# Substitutions in a nanobody against the FZ domain of secreted frizzled-related protein 3

The starting design was a 122-residue nanobody (VHH) that lay against the FZ domain of human secreted frizzled-related protein 3, with CDR3 along a target strand and its framework against a target loop.

Target sequence: AACEPVRIPLCKSLPWNMTKMPNHLHHSTQANAILAIEQFEGLLGTHCSPDLLFFLCAMYAPICTIDFQHEPIKPCKSVCERARQGCEPILIKYRHSWPENLACEELPVYDRGVCISP

Starting nanobody sequence: QVQLQESGGGLVQPGGSLRLSCAASGFTIEDYASSWVRQAPGEGREWVSSISAYDGSTYYDDSVKGRFTIARDNVKNTLYLLMDSLKSDDTAVYYCTTAIKVRGTDHYRFVWGQGTQVTVSS

This is the structural model for those sequences.
Amino acid sequence: AACEPVRIPLCKSLPWNMTKMPNHLHHSTQANAILAIEQFEGLLGTHCSPDLLFFLCAMYAPICTIDFQHEPIKPCKSVCERARQGCEPILIKYRHSWPENLACEELPVYDRGVCISP
Amino acid sequence: QVQLQESGGGLVQPGGSLRLSCAASGFTIEDYASSWVRQAPGEGREWVSSISAYDGSTYYDDSVKGRFTIARDNVKNTLYLLMDSLKSDDTAVYYCTTAIKVRGTDHYRFVWGQGTQVTVSS
């Protein structure tokens, strides 16, 4: 598929404007990605981590440039880990868990695959 | 060392014009896609415009389309934002940013300038 403009309102503050579906969560449309990312609005409002928004937007609306059109770049594992470290305690307090589809374990480190960080 | 430095901001009346500059050092600006992002007082950052590395394609937020122009001068290694028909809603600190490859790795990281203030008031 071709790159398309980012339509996720939460992600308008990020420095990229183009994304491509399917995303890293396998949503086939941005409409589905918008519905899914909305569940994190409350968590974002707690300001539990300065890295949470970047991480979510890099997963739900990955940057699409000519260089990354065929294999959208993933956030670096360290970004996920910082977001989780700050925000997972909030989720546990309210009897939720860090989502399995956002697990940090399979994300690239800087020397073992292409990744992006803020 | 890798740096971006913005300049050209200032106080301007509604309907006025400004040209912002973003001087790049430590890397070649034309090799990467670059963006302008702004932040109004008490608000989050807002993407404004981008220019592609590959073909120089330009992209604009709907709120600035037709009024702002992003450009690159590869000889001066500088990114520009030409702003026309300025409105009070354009008041913000303007940042340039580029995702560059960290030397010796496959890691990309955003480099940000320190920002330049644009104030539009009568």

All structures were computer models, and effects on binding were predicted from their interfaces, not measured. Numbering is sequential along each chain, not by an antibody scheme, and residues belong to the binder unless assigned to the target.

In CDR3, Asp106, Tyr108 and Phe110 paired backbone to backbone with the strand carrying target Cys115 and Ser117. Val37, Trp47, Thr97, Phe110 and Trp112 surrounded target Pro15, and Asp61 formed a salt bridge with target Lys12. This design was the initial running best.

Variant 1. D106N and H107Y changed CDR3, where Asp106 touched target Val114 and His107 contacted target Cys76, Tyr110, Cys115 and Ser117. Predicted binding went down. Asn106 added a backbone hydrogen bond to target Tyr110, while Tyr107 lost the packing on target Cys115. That loss may have mattered, but this variant did not separate the substitutions.

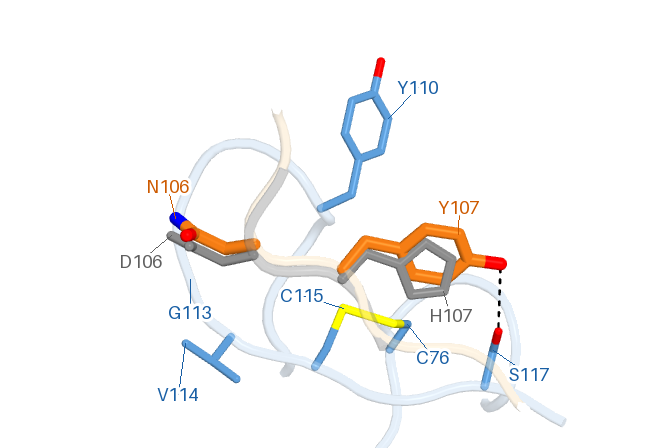
D106N and H107Y (old side chains gray, new orange) near target Cys76, Tyr110, Val114 and Cys115 (blue). The close-ups each come from a single predicted structure, whose polar contacts are dashed; the text goes by what most predictions agree on, which may be fewer bonds.

Variant 2. Y54R replaced a CDR2 tyrosine that had no persistent target contact. The prediction placed it level with the running best, and it was not kept. Arg54 also stayed free of the target, which probably explains why the added charge mattered little.

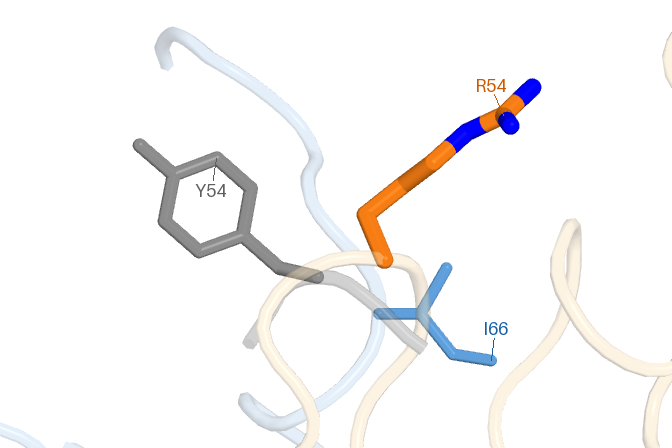
Y54R near target Ile66.

Variant 3. R109K changed a CDR3 arginine that only grazed target Ser117 and Pro118. The modelled interaction kept the strength of the running best, which remained the starting design. Lys109 hydrogen-bonded to the backbone of target Pro118, but Trp47 lost its backbone bond to target Lys12, possibly offsetting the gain.

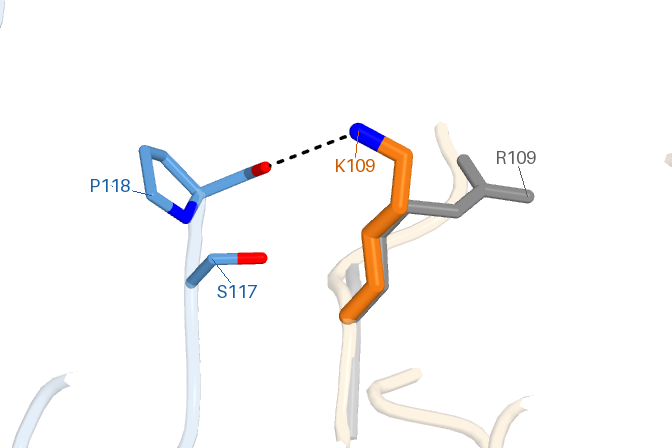
R109K beside target Ser117 and Pro118.

Variant 4. S52E, at a CDR2 serine without lasting target contact, was combined with R109K. With both introduced, predicted binding improved, and this became the running best. Glu52 packed against target Thr65 and Ile66 and hydrogen-bonded to the latter's backbone, while Lys109 again reached target Pro118. Since R109K alone had been neutral, the gain probably came from glutamate spanning a gap that serine could not.

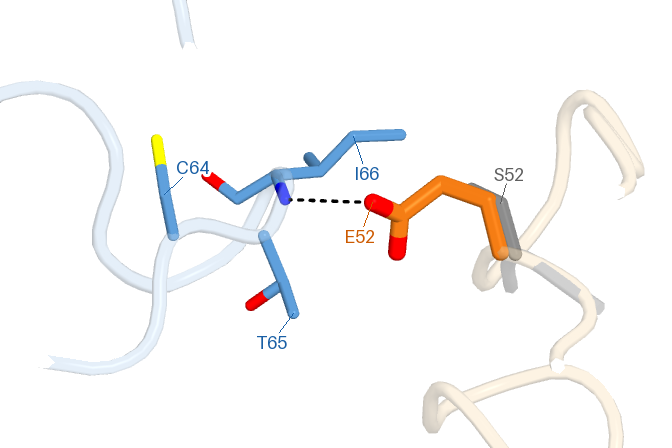
S52E beside target Cys64, Thr65 and Ile66.

Variant 5. D106T replaced the aspartate lying against target Val114 and paired with target Cys115. Computed binding appeared unchanged, and the substitution was dropped. Thr106 retained those contacts and added hydrogen bonds to the backbone of target Tyr110 and Gly113. Such bonds may gain little when they replace bonds to water.

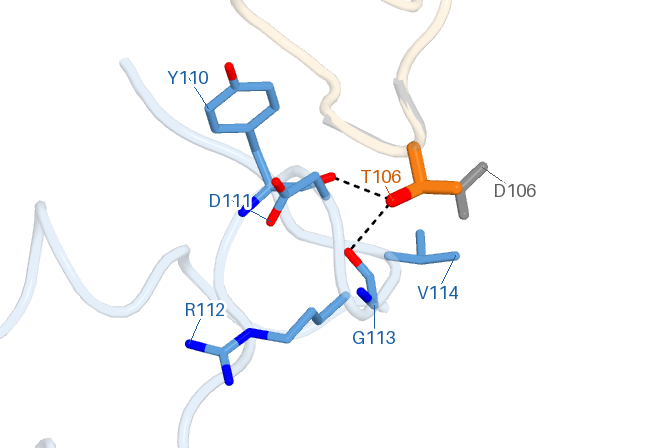
D106T beside target Tyr110, Gly113 and Val114.

Variant 6. A99M and K109Q altered a CDR3 alanine that brushed target Ile116 and the lysine bonded to target Pro118. The variant was predicted to bind on par with the running best and was not kept. Met99 reached target Ile63 and Ile116, whereas Gln109 lost the hydrogen bond. The effects may have cancelled, or both may have been small.

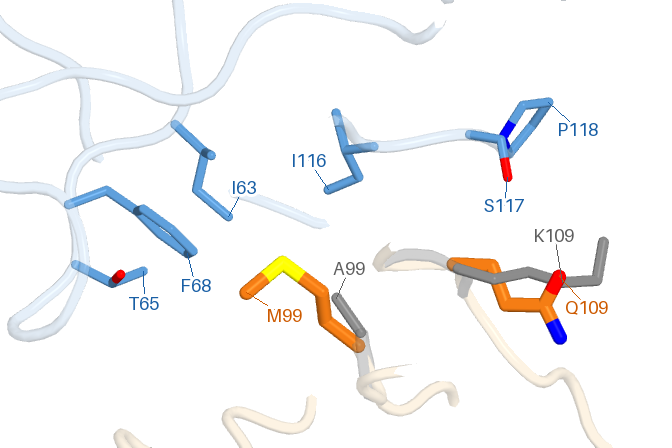
A99M and K109Q with target Ile63, Ile116 and Pro118.

Variant 7. D106N, now alone, removed the charge beside target Val114. Predicted binding was flat, and Asp106 stayed. Asn106 preserved the existing contacts and added a backbone bond to target Tyr110. The similar results for aspartate, threonine and asparagine suggested that this position worked mainly through its backbone.

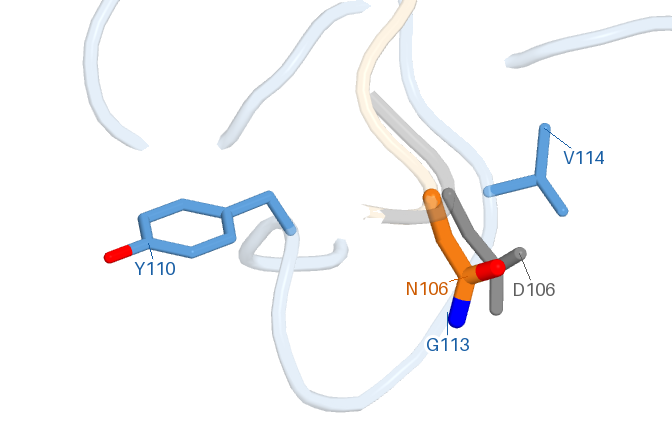
D106N beside target Tyr110, Gly113 and Val114.

Variant 8. K109N shortened the side chain that hydrogen-bonded to target Pro118. Its computed binding fell slightly below the running best. Asn109 only skimmed target Ser117 and Pro118. The missing bond may have contributed, although arginine had matched lysine without it.

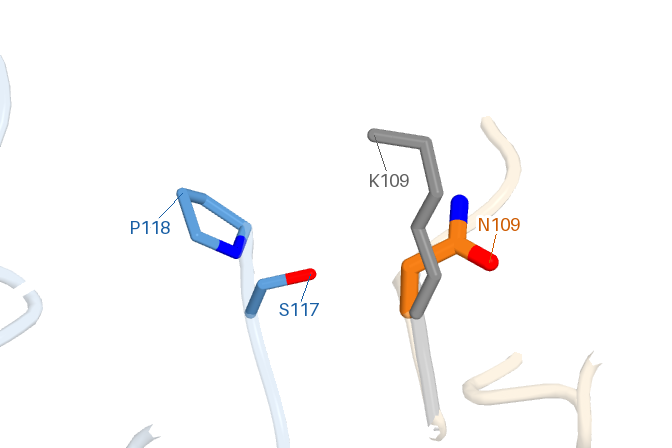
K109N beside target Ser117 and Pro118.

Variant 9. K109L put a hydrophobic residue in place of the same lysine. The modelled interaction lost strength against the running best. Leu109 could not hydrogen-bond to target Pro118 and found little packing in exchange, and Thr97 lost contact with target Pro15. This peripheral position seemed to suit long, polar side chains.

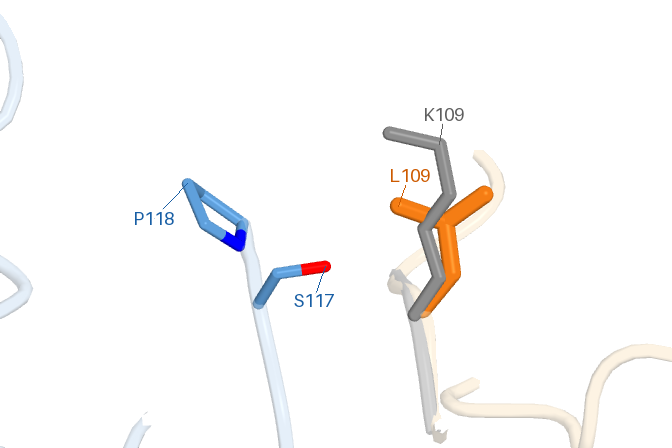
K109L beside target Ser117 and Pro118.

Variant 10. D31Y, Y54R, A99L and H107Y were made together. Asp31 in CDR1 had grazed target Asp67, Tyr54 was unengaged, Ala99 brushed target Ile116, and His107 lay against the target strand. With these introduced, predicted binding weakened. Arg54 formed a salt bridge with target Asp67 and Leu99 packed against target Ile116, while Tyr31 and Tyr107 touched what their predecessors had. However, Tyr59, Thr97 and Tyr108 lost their packing on target Met18, Pro15 and Ile116, respectively, which may have outweighed the gains.

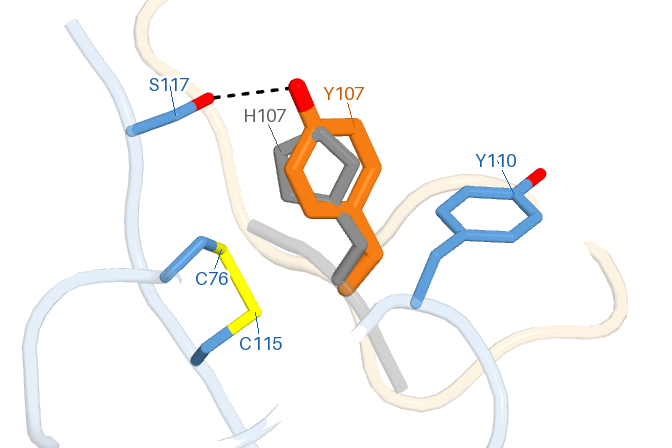
H107Y with target Cys76, Tyr110, Cys115 and Ser117.

Variant 11. H107Y alone enlarged the ring that contacted target Cys76, Tyr110, Cys115 and Ser117. Computed binding appeared slightly reduced. Tyr107 kept the hydrogen bond to target Ser117 but no longer touched target Cys115, suggesting that the smaller histidine fitted marginally better.

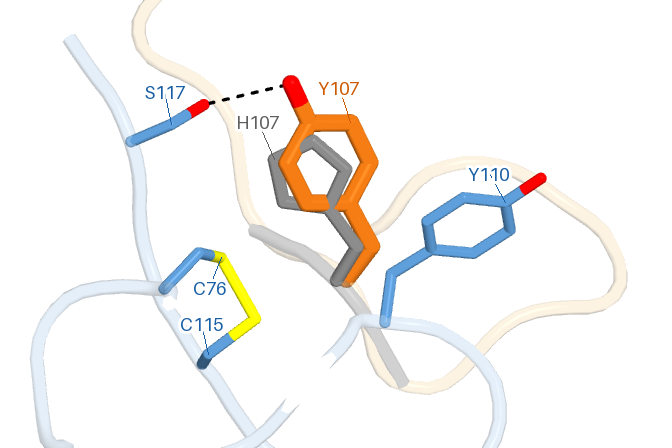
H107Y beside target Cys76, Tyr110, Cys115 and Ser117.

Variant 12. H107V and F110A removed that histidine ring and the phenyl ring set among target Pro15, Trp16, Phe54, Ile116 and Pro118. The variant was predicted to be a far poorer binder than the running best. Val107 touched only target Tyr110, and Ala110 only target Pro15. The nanobody shifted, and Ser35, Val37 and Trp47 lost contacts with the target loop. The rings probably anchored the binding orientation, although their separate contributions were not resolved.

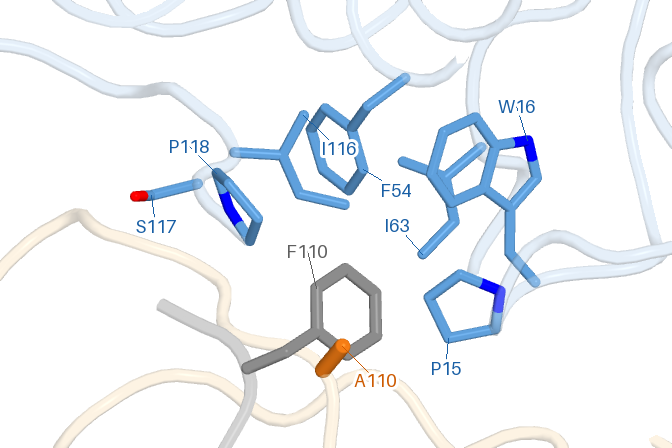
F110A among target Pro15, Trp16, Phe54, Ile116 and Pro118.

Variant 13. Y32I, at a CDR1 tyrosine in marginal contact with target Asp67, was combined with Y54R, A99L and H107Y, whose original contacts were as in variant 10. Predicted binding went up, and all four substitutions entered the running best. Ile32 packed against target Thr65 and Asp67, and Arg54 touched target Ile66 and formed a salt bridge with target Asp67. Leu99 met target Ile116, and Tyr107 sat as in variant 11. The only difference from variant 10 was Y32I in place of D31Y, so the CDR1 sequence may have determined whether the other substitutions could settle without disturbing existing packing.

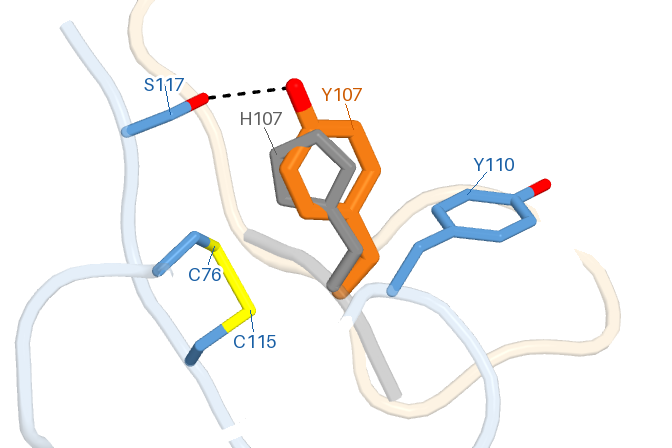
H107Y near target Cys76, Tyr110, Cys115 and Ser117.

Variant 14. I32Y and K109R restored starting residues, alongside D55S and D106N. Ile32 had touched target Thr65 and Asp67, Asp55 target Ile66, and Asp106 target Val114, while Lys109 by now only grazed target Ser117. The prediction placed the variant level with the running best, and it was not kept. Tyr32 and Ser55 were disengaged, Glu52 and Arg54 lost packing, and little changed at positions 106 and 109. The contacts did not explain this tolerance, which cautioned against crediting Ile32 alone for the preceding gain.

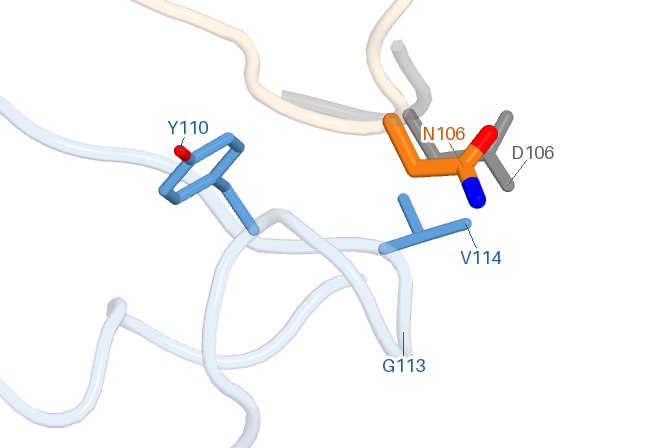
D106N near target Tyr110, Gly113 and Val114.

Variant 15. A33M lengthened a CDR1 alanine that had no consistent target contact. The modelled interaction gained a little strength, and the variant became the running best. Met33 packed against target Trp16 and Ile63, a hydrophobic surface suited to its flexible, nonpolar chain. The gain may have been limited because Glu52 and Asp55 lost packing on target Ile66 and Glu52 approached the like charge of target Asp67.

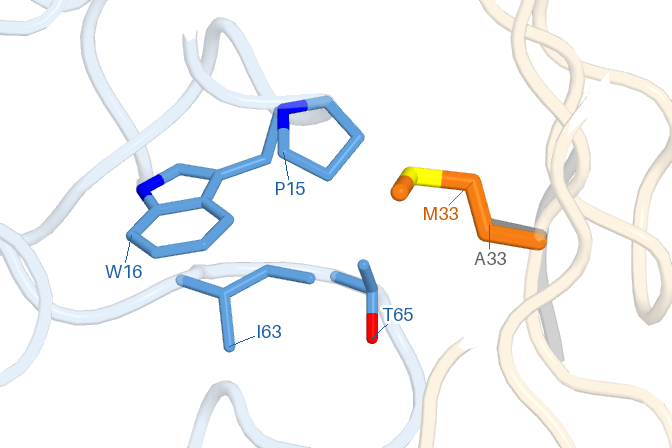
A33M beside target Pro15, Trp16, Ile63 and Thr65.

Variant 16. M33E and D106N replaced the methionine on target Trp16 and Ile63 and the aspartate on target Val114. With both introduced, predicted binding weakened. Glu33 touched only target Thr65, whereas Asn106 kept the aspartate's contacts. Because D106N had been neutral in an earlier background, the likelier cause was the exchange of hydrophobic packing for a charge at position 33.

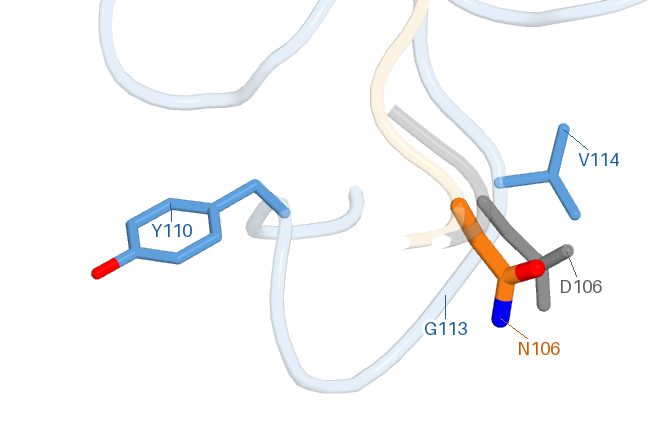
D106N with target Tyr110, Gly113 and Val114.

Variant 17. Y108T removed the CDR3 ring that lay against target Phe68, Ile73, Val114 and Ile116. Computed binding was reduced. Thr108 kept the backbone pairing and added hydrogen bonds but lost all of that packing, and neighboring Asp106 and Tyr107 lost contacts too. Polar bonds apparently could not replace an aromatic ring on this hydrophobic patch.

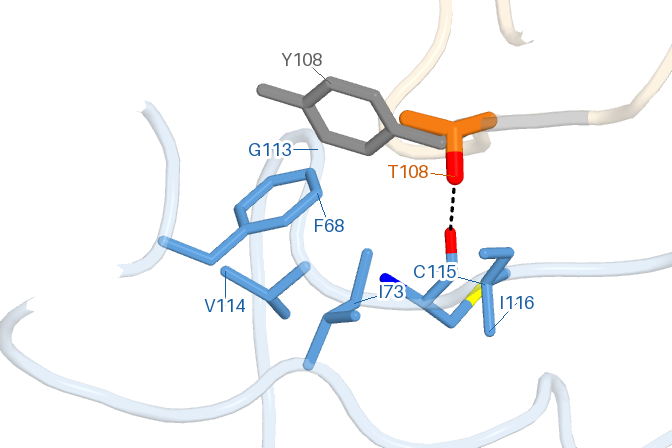
Y108T among target Phe68, Ile73, Val114 and Ile116.

The best design overall was variant 15, which carried Y32I, A33M, S52E, Y54R, A99L, H107Y and R109K. It was predicted to bind far better than the starting design, and its interface was modelled with confidence.

Final nanobody sequence: QVQLQESGGGLVQPGGSLRLSCAASGFTIEDIMSSWVRQAPGEGREWVSSIEARDGSTYYDDSVKGRFTIARDNVKNTLYLLMDSLKSDDTAVYYCTTLIKVRGTDYYKFVWGQGTQVTVSS

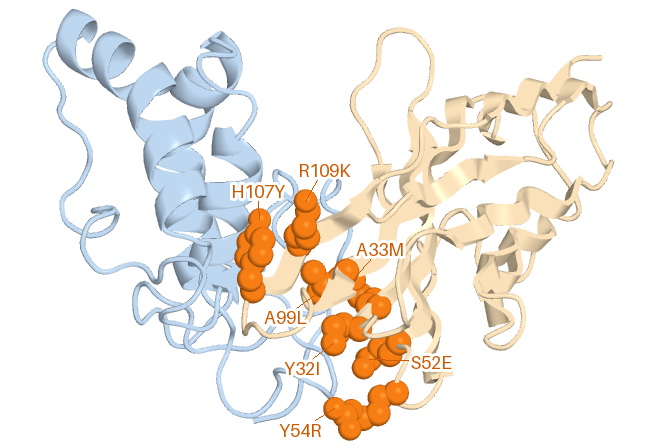
The final complex, with the target pale blue, the binder pale orange and side chains that differ from the start as orange spheres.

For this target, the predictions favored a CDR3 paired with the strand at target Cys115 to Ser117, together with Val37, Trp47 and Trp112 around target Pro15. Aromatic side chains appeared to carry the interface: Tyr108 on the patch around target Phe68, Phe110 between target Trp16 and Ile116, and histidine or tyrosine at 107, with histidine slightly preferred in isolation.

Beyond that core, the predictions favored side chains long enough to reach the target segment from Ile63 to Asp67, notably glutamate at 52 and, modestly, methionine at 33. Ile32, Arg54 and Leu99 were supported only as part of a combination. Position 106 tolerated several small polar residues, and 109 suited lysine or arginine. The predictions argued against shrinking the CDR3 aromatics, placing leucine or, less so, asparagine at 109, and probably putting a negative charge at 33.